The starting design was a 66-residue minibinder, modelled with a short strand and two of its helices lying against a Nudix hydrolase domain-containing protein from Micrococcaceae. All the structures here were predicted, and every outcome was calculated from those predictions rather than measured.

Target sequence: MNNRNALTPVSYVVIRDRHRVLLQRRQGSGYLDNYWSNAAAGHVEAGESAIQAAVREAKEELGIELDAMQLKPLTTIHRPQCGNETSGGRIDFFFECTAWTGAPQIMEPHKASALTWFDLGQLPGKVVPHERYILERLGNGLPAIIAANSLMAQ

Starting design: DAEVLRFDSEYAERIAQIAAAAFLKGWEGARKAILELFTEEEREEAERAAREFYRLIFGKDPDEDQ

Computed backbone of the complex, before any changes:
């Protein structure tokens, strides 16, 4: 039997208007509830690309249409923490998007209690830690890959 | 079903670096990372993984763009 690790791909979209980002306050998840997080994120499904997952998640969670050609790669996070069957961890692909069709709104109110634009210089106190690290460094200082263990230490 | 990419355990961190290079710098970035991170003996498997990540990220084979 092969000792194979699996990497589970996840897409995140930083929805940005100049110096502001759109965040949602988490609820009902059991993980960092009441923390602010990027408003569109989720696993890449079988048969779909990370770009397609980003577009799908923005539609499902915010009711907006992203243009795939407007998604700018920002950085990746490798989260090597073993789960049960996916012991290789996760790889998060962070995109930035500055253009979309429609007006963002909470489409899944049982999972998000608020949707708010924040200035990047005045982020709220409770932002999901690995997402805060990235938001604080938009435009400069982001490496190609970030190891999540170092983020948890901070 | 969530997508899962599989590879040998000893390569996990290096494969993640290839995926990051593909994501940020495209196929040229992935090829450079393979040469920097893997031995000649490892490169065939690393290239297969890189092509899988490229397709995962962009939805197309790297040969289709070039």
């Amino acid at each position: 039997m092969n000792n194979r690790n699996a990497l589970t791909p996840v897409s995140y979209v930083v929805i940005r208007d100049r110096h502001r980002v759109l965040l949602q306050r988490r609820q009902g998840s059991g993980y960092l509830d009441n923390y602010w997080s990027n408003a569109a994120a989720g696993h890449v499904e079988a048969g779909e690309s990370a770009i397609q997952a980003a577009v799908r998640e923005a539609k499902e969670e915010l009711g907006i249409e992203l243009d795939a050609m407007q998604l700018k790669p920002l950085t990746t996070i490798h989260r090597p923490q073993c789960g049960n069957e996916t012991s290789g961890g996760r790889i998060d692909f962070f995109f930035e998007c500055t253009a979309w069709t429609g007006a963002p709104q909470i489409m899944e109110p049982h999972k998000a209690s608020a949707l708010t634009w924040f200035d990047l210089g005045q982020l709220p106190g409770k932002v999901v830690p690995h997402e805060r690290y990235i938001l604080e460094r938009l435009g400069n200082g982001l490496p190609a890959i970030i190891a999540a263990n170092s983020l948890m230490a901070q | 079903d969530a997508e899962v990419l599989r590879f040998d355990s000893e390569y996990a961190e290096r494969i993640a670096q290839i995926a990051a290079a593909a994501f940020l710098k495209g196929w040229e970035g992935a090829r450079k990372a393979i040469l920097e991170l893997f031995t000649e003996e490892e490169r065939e498997e690393a290239e297969r993984a890189a092509r899988e990540f490229y397709r995962l990220i962009f939805g197309k084979d790297p040969d289709e763009d070039q």

The binder's strand paired with the target's N-terminal strand, making backbone hydrogen bonds from L5 to target L7 and from F7 to target N5. Just ahead of it, binder E3 bonded to the backbone of target V44. The first helix lay across the target's sheet, with A16 against target H78, A20 against target T76 and I145, and F23 among target P73, T75, T76, F93, F94 and F95. From the third helix, F53 touched target L7, while L56 and I57 made backbone hydrogen bonds to target A50 and I51. Each mutant was built on and compared with the template, the best design up to that point, which to begin with was this one.

The first mutant, F7->Y + A16->E + R55->L, was far less likely to bind, by the model, and could not be placed on the target with confidence. F7 had packed against target N5, A6 and L7, A16 had rested on target H78, and R55 had only grazed target S49. A new hydroxyl at the strand pairing or a carboxylate against the sheet might have been hard to accommodate, but the three mutations could not be separated.

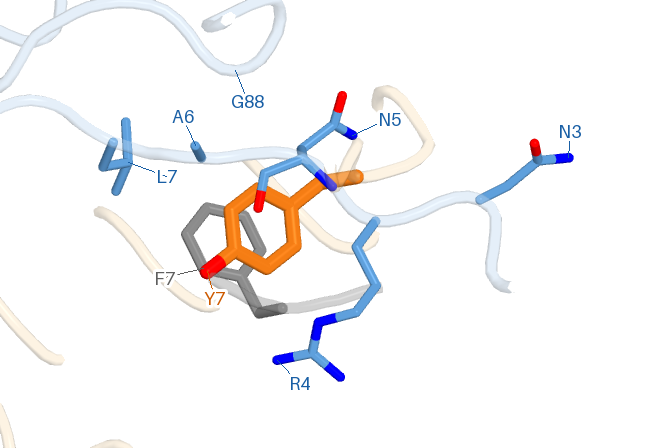
F7->Y laid onto the template's pose near target N5, A6 and L7, with the old side chain in gray, the new one in orange and target residues in blue. Here and below, any dashes link polar atoms that lie close in one sampled model; only those that persist from model to model count as bonds in the text.

With F23->L, predicted binding was sharply reduced, and again no reliable pose emerged. The phenylalanine in the first helix had spanned two target strands, touching P73, T75 and T76 on one and F93 to F95 on the other. Leucine is just as hydrophobic but smaller and not flat, so the result suggested that the site needed the size and shape of the ring.

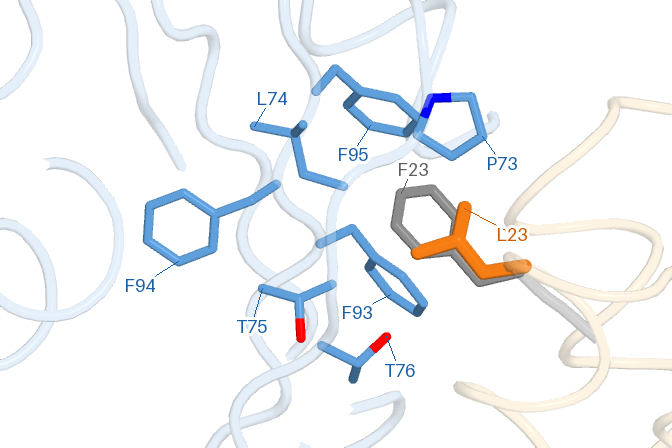
F23->L with target P73 to T76 and F93 to F95.

A19->I made the modelled interaction much weaker, leaving no dependable complex. A19 sat one helical turn before F23 and only brushed target I91 and F93. Such a light contact can look like room for a larger hydrophobic group, but the alanine may already have filled the available gap between helix and sheet.

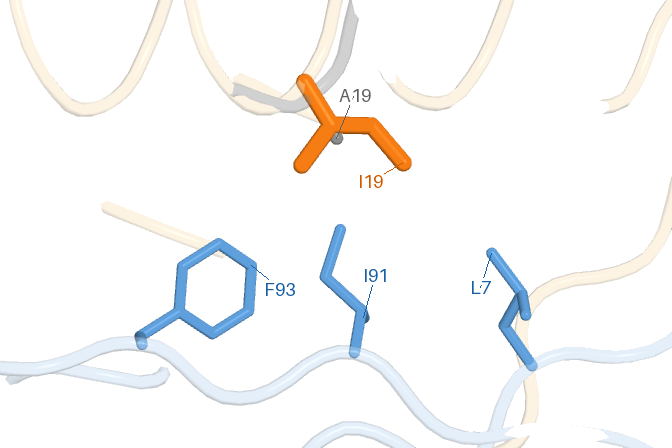
A19->I beside target L7, I91 and F93.

A19->V also cut predicted binding heavily, and the binder's position was again uncertain. Valine adds less bulk than isoleucine toward target I91 and F93, but both branch at the beta carbon, close to the backbone, and both suit a helix less well than alanine. Either crowding or a less stable helix would fit the two results.

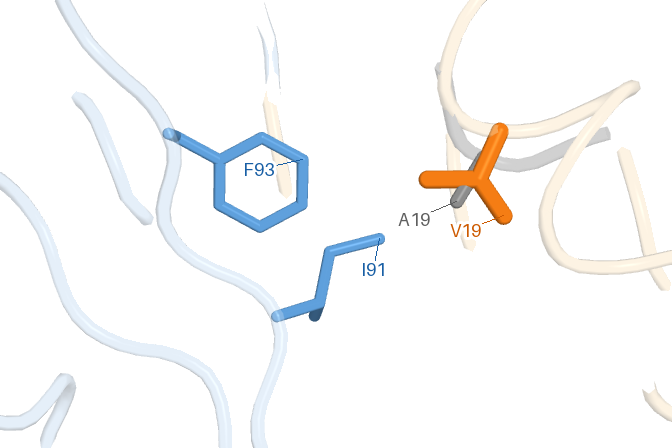
A19->V beside target I91 and F93.

At the next position, A20->I left the design much less likely to bind, by the model. The alanine's methyl group had packed against target T76 and I145, and the mutant had no trustworthy pose. Isoleucine probably held the helix too far from the target for its other side chains to seat.

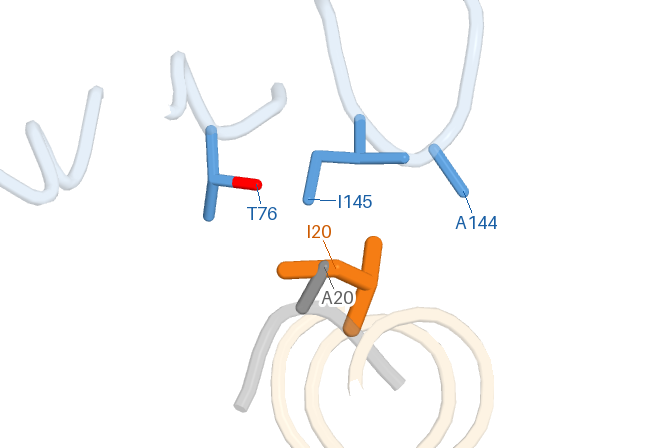
A20->I facing target T76, A144 and I145.

For A16->M + A20->L + L56->T, the modelled interaction became far weaker and the placement unreliable. This mutant enlarged the alanines facing target H78, T76 and I145, and put a small polar residue where L56, in the third helix, had packed on target P9 and V44. Crowding under the first helix was a plausible cause, as was the loss of the leucine's packing.

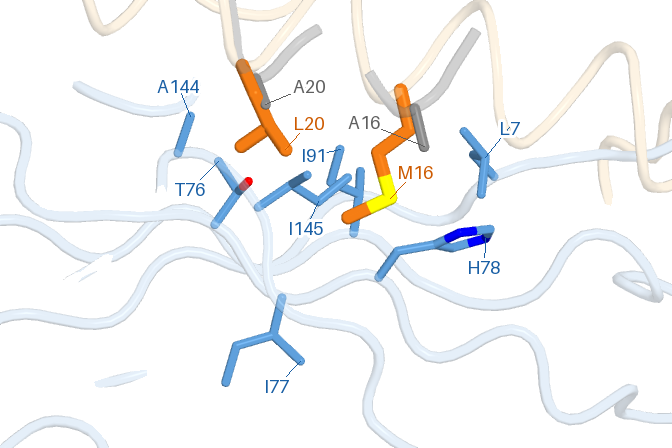
A16->M + A20->L laid onto the template's pose, near target T76, H78 and I145.

F23->E brought a large drop in predicted binding, with no convincing complex. It removed the ring from the patch around target P73, F93 and F95 and offered a negative charge in its place. Burying a carboxylate means stripping away its water, and this largely nonpolar site presumably gave little in return.

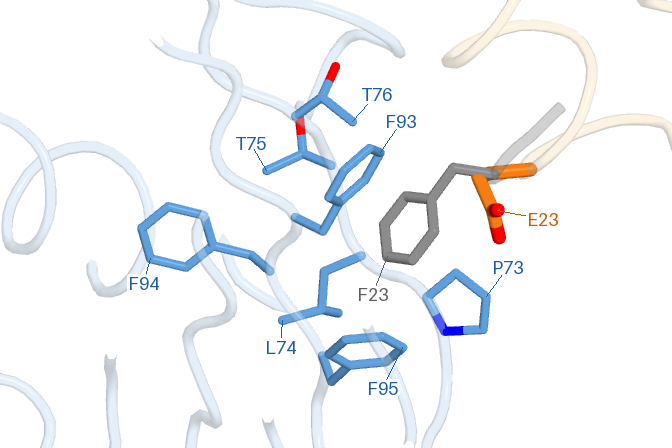
F23->E laid onto the template's pose, among target P73 to T76 and F93 to F95.

By the model, S9->T + E13->Y + A20->H was far less likely to bind, and its pose was unresolved. S9 and E13, early in the first helix, had been only just in reach of target N5 and H78, respectively, whereas A20 had sat directly on target T76 and I145. That made the histidine the natural suspect, in line with A20->I, although it was not tested alone.

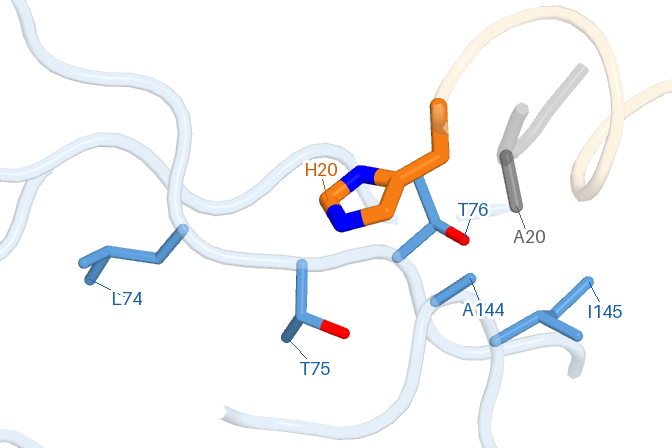
A20->H near target T76, A144 and I145.

The modelled interaction was much weaker with F23->R, which the model could not dock with any certainty. Arginine has length and a flat end group, but that group is charged and needs hydrogen-bond partners. It appeared to be a poor substitute for a phenyl ring against target T75, T76 and F93.

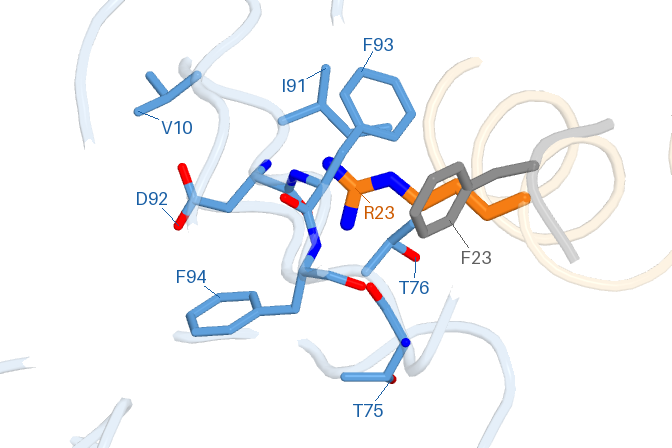
F23->R laid onto the template's pose, with target T75, T76 and I91 to F94 among the surrounding residues.

F23->V greatly reduced predicted binding and gave no settled pose. Valine kept the position nonpolar but was probably too short to cover the surface between target P73 and F95. With two aliphatic and two charged replacements faring alike, the simplest reading was that this site favored a broad, uncharged aromatic side chain.

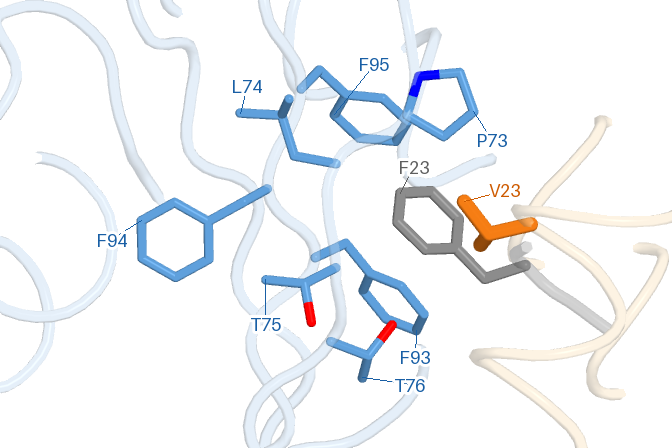
F23->V with target P73 to T76 and F93 to F95.

E3->A + R6->G + A20->G left predicted binding essentially unchanged. Binder position 3 lost its packing on target P9, V44 and A46 and its backbone bond to V44, position 6 gave up a faint contact with the target's strand, and G20 only skimmed target T76 and A144. Binder F7 also came off target A6, but E13 now packed on target H78 and L24 on target L74, which may have offset the losses. At least in this combination, position 20 tolerated a smaller residue, where every mutant with a larger one had fared badly.

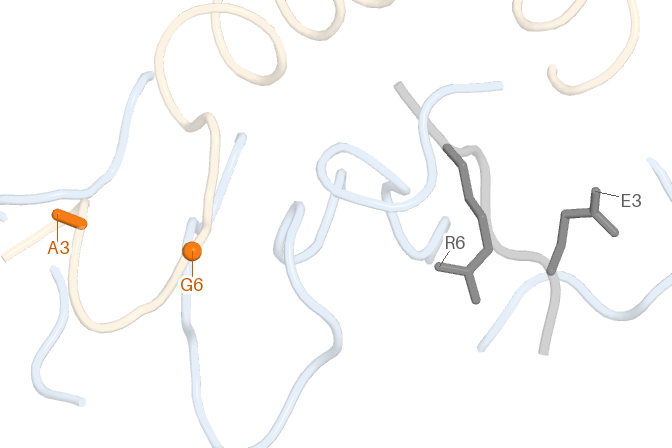
E3->A + R6->G, with the old binder laid onto the new pose and no target residue near enough to be drawn.

Predicted binding fell steeply for R6->G + A19->I + I57->V, and no credible pose remained. R6->G had just been tolerated in other company, while A19->I had produced this outcome by itself and could account for it here. The effect of shortening I57, which had packed on target F93 from the third helix, was therefore hidden.

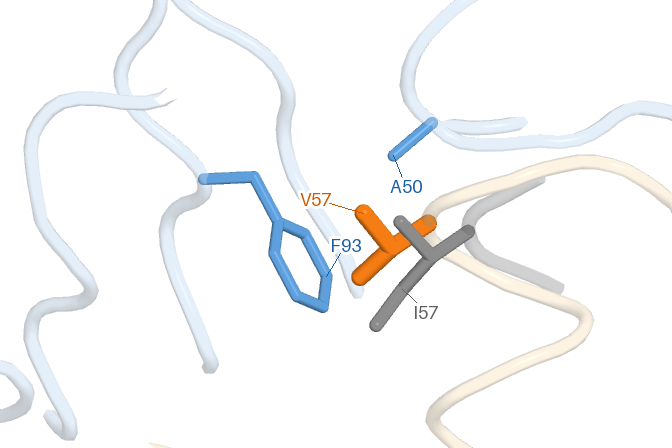
I57->V near target A50 and F93.

L5->V made the modelled interaction much stronger, and this mutant became the template. L5 had paired through its backbone with target L7, whereas V5 bonded to the backbone of target V44 and packed on target P9, V44 and E45. The N-terminal segment rearranged with it: binder A2 met target E45, E3 made a backbone bond to target A46, and V4 packed on target H43, while F7 lost its contact with target A6. Beta-branched residues favor an extended backbone, so valine may have helped this segment lie along the target loop.

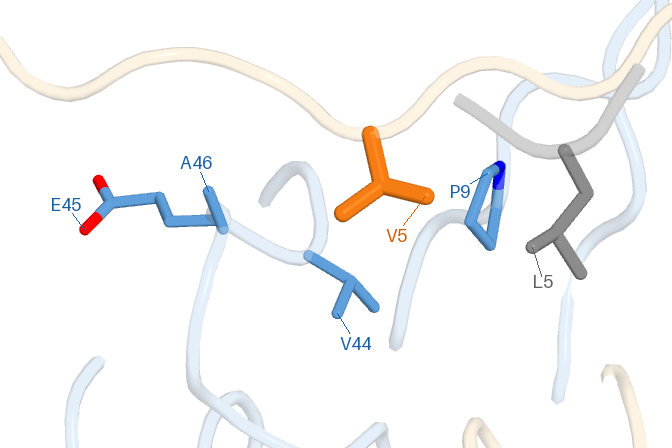
L5->V with target P9, V44, E45 and A46, the old binder laid onto the new pose.

On this template, R6->K made the design far less likely to bind, by the model. R6, in the binder's strand, had by now gained a hydrogen bond to target N3 and packing on target A6, and lysine held neither. The pose shifted, and the new contacts of binder A2, E3 and V4 disappeared. Since the charge was the same, arginine's longer reach and guanidinium group may have mattered in this arrangement, although R6 had seemed dispensable in the starting one.

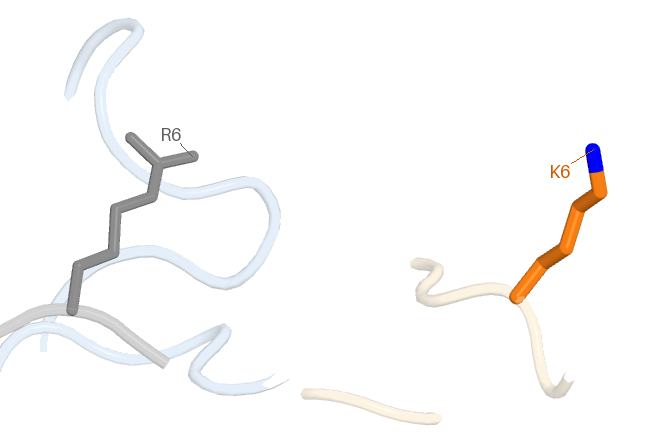
R6->K, with the old binder laid onto the new pose and no target residue within drawing range.

I15->L reduced predicted binding. From the first helix, I15 had packed on target L7, which the leucine scarcely reached. The binder shifted, bringing its F7 and A12 against target G88 and losing the contacts of A2, E3 and V4 with the target loop. The two side chains are isomers, so the difference probably lay in how their branching fitted against target L7.

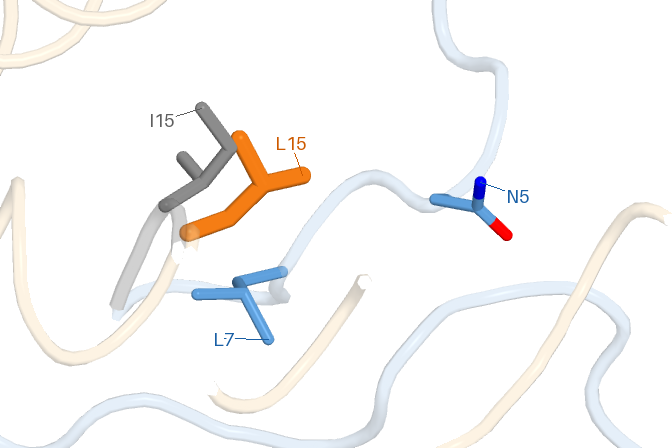
I15->L beside target N5 and L7.

With A12->E, the modelled interaction stayed about as strong, and the template was retained. A12, in the first helix, had packed on target N5 and L7. Glutamate kept the L7 contact and reached farther, packing against and hydrogen bonding to target H78 and accepting bonds from the backbone of target Q81 and G89. Backbone amides are good partners for a carboxylate, but the cost of desolvating it, or the renewed loss of the contacts at binder A2, E3 and V4, may have cancelled the gain.

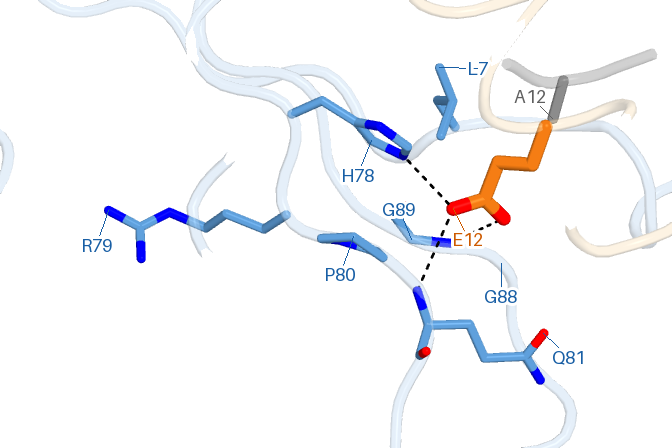
A12->E with target L7, H78 to Q81, G88 and G89.

D8->P + S9->A + A12->E improved predicted binding and was carried forward, with V5, as the new template. P8, like the aspartate before it, made only glancing contact with the target's N-terminal residues. S9 had made a backbone bond to target N5, whereas A9 made one to target N3 and packed on N3, R4 and N5. E12 hydrogen bonded to target N5, H78 and the backbone of Q81, and packed on target L7, H78 and P80. Binder E3 returned to target V44 as the loop contacts gained with L5->V were lost.

Because A12->E alone had made no difference, the improvement seemed to need one or both of the other mutations, perhaps together with the glutamate. Proline may have stiffened the junction between strand and helix, and alanine may have fitted more snugly against the target's strand.

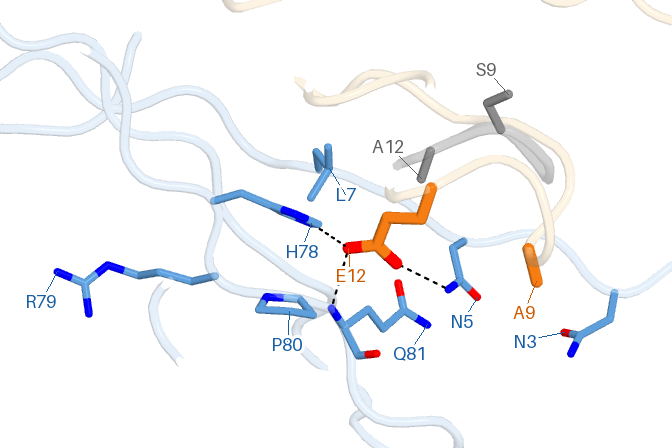
S9->A + A12->E with target N3, N5, L7 and H78 to Q81.

F53->V left the design about as likely to bind, by the model, and was not kept. F53, in the third helix, had packed on target L7, I91 and F93, while valine made no persistent contact. Binder F58 settled on target I51, and E12 traded its bond to target Q81 for one to the backbone of G89, also touching G88. These adjustments may have compensated, but in any case an aromatic ring with well-defined contacts had proved replaceable.

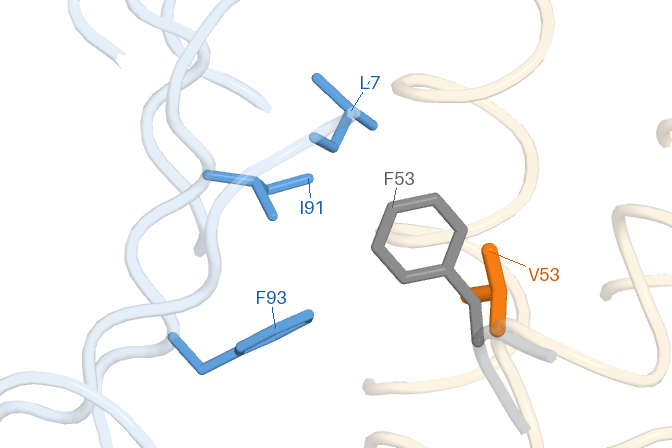
F53->V near target L7, I91 and F93.

A9->Q + A16->V + F23->A weakened the modelled interaction greatly. Q9 kept the backbone bond to target N3 but no longer packed on target R4, and V16 added target I145 to its contact with H78. A23 retained only a trace of the ring's packing, at target P73 and F93. Binder Q17 and F58 gained contacts with target I145 and I51, respectively, but E3 lost its packing on target V44, E12 its bond to Q81, and A20 its contact with T76. Given the single mutants at position 23, removing the ring was the likeliest cause, though it was not isolated here.

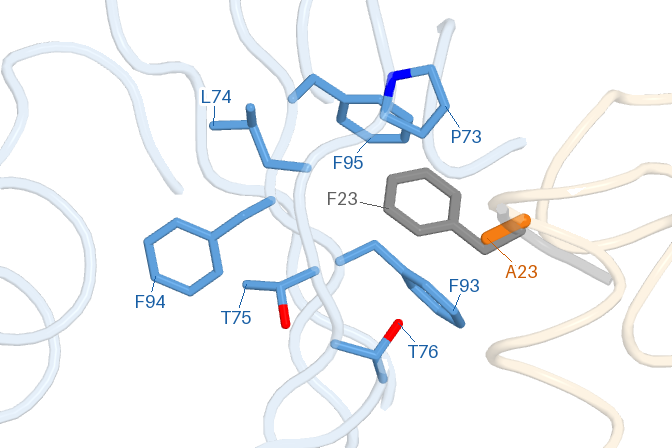
F23->A with target P73 to T76 and F93 to F95.

The best design overall was thus L5->V + D8->P + S9->A + A12->E, which had a confidently modelled interface and was far more likely to bind, by the model, than the start. Its V5 paired with the backbone of target L7, as L5 originally had, so the benefit of valine could not simply be assigned to the loop contacts first seen with it. In the third helix, binder E45 formed a salt bridge with target R4, although binder R48 put a like charge close by.

Final design: DAEVVRFPAEYEERIAQIAAAAFLKGWEGARKAILELFTEEEREEAERAAREFYRLIFGKDPDEDQ

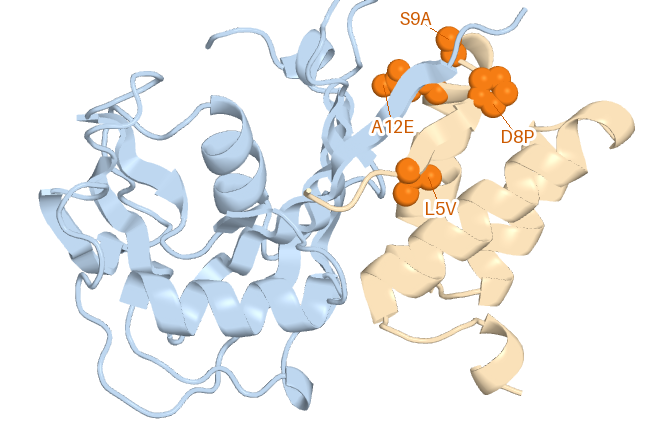
The whole final complex, with the target in pale blue, the binder in pale orange and the side chains that differ from the start as orange spheres.

The predictions favored, above all, a binder with phenylalanine at position 23, covering the target patch formed by P73, T75, T76 and F93 to F95. Next to it, they favored small residues: alanine at 19 over target F93, and alanine, or possibly glycine, at 20 against target T76 and I145. Along the target's N-terminal strand they favored backbone pairing, with valine at binder position 5, arginine rather than lysine at 6, and isoleucine rather than leucine at 15 beside target L7. Proline at 8, alanine at 9 and a glutamate at 12 reaching target H78 and Q81 were favored as a group, while the ring at 53 was optional. The changes to avoid, by the model, were aliphatic or charged replacements for F23 and added bulk at 19 or 20, even where a light contact seemed to leave room.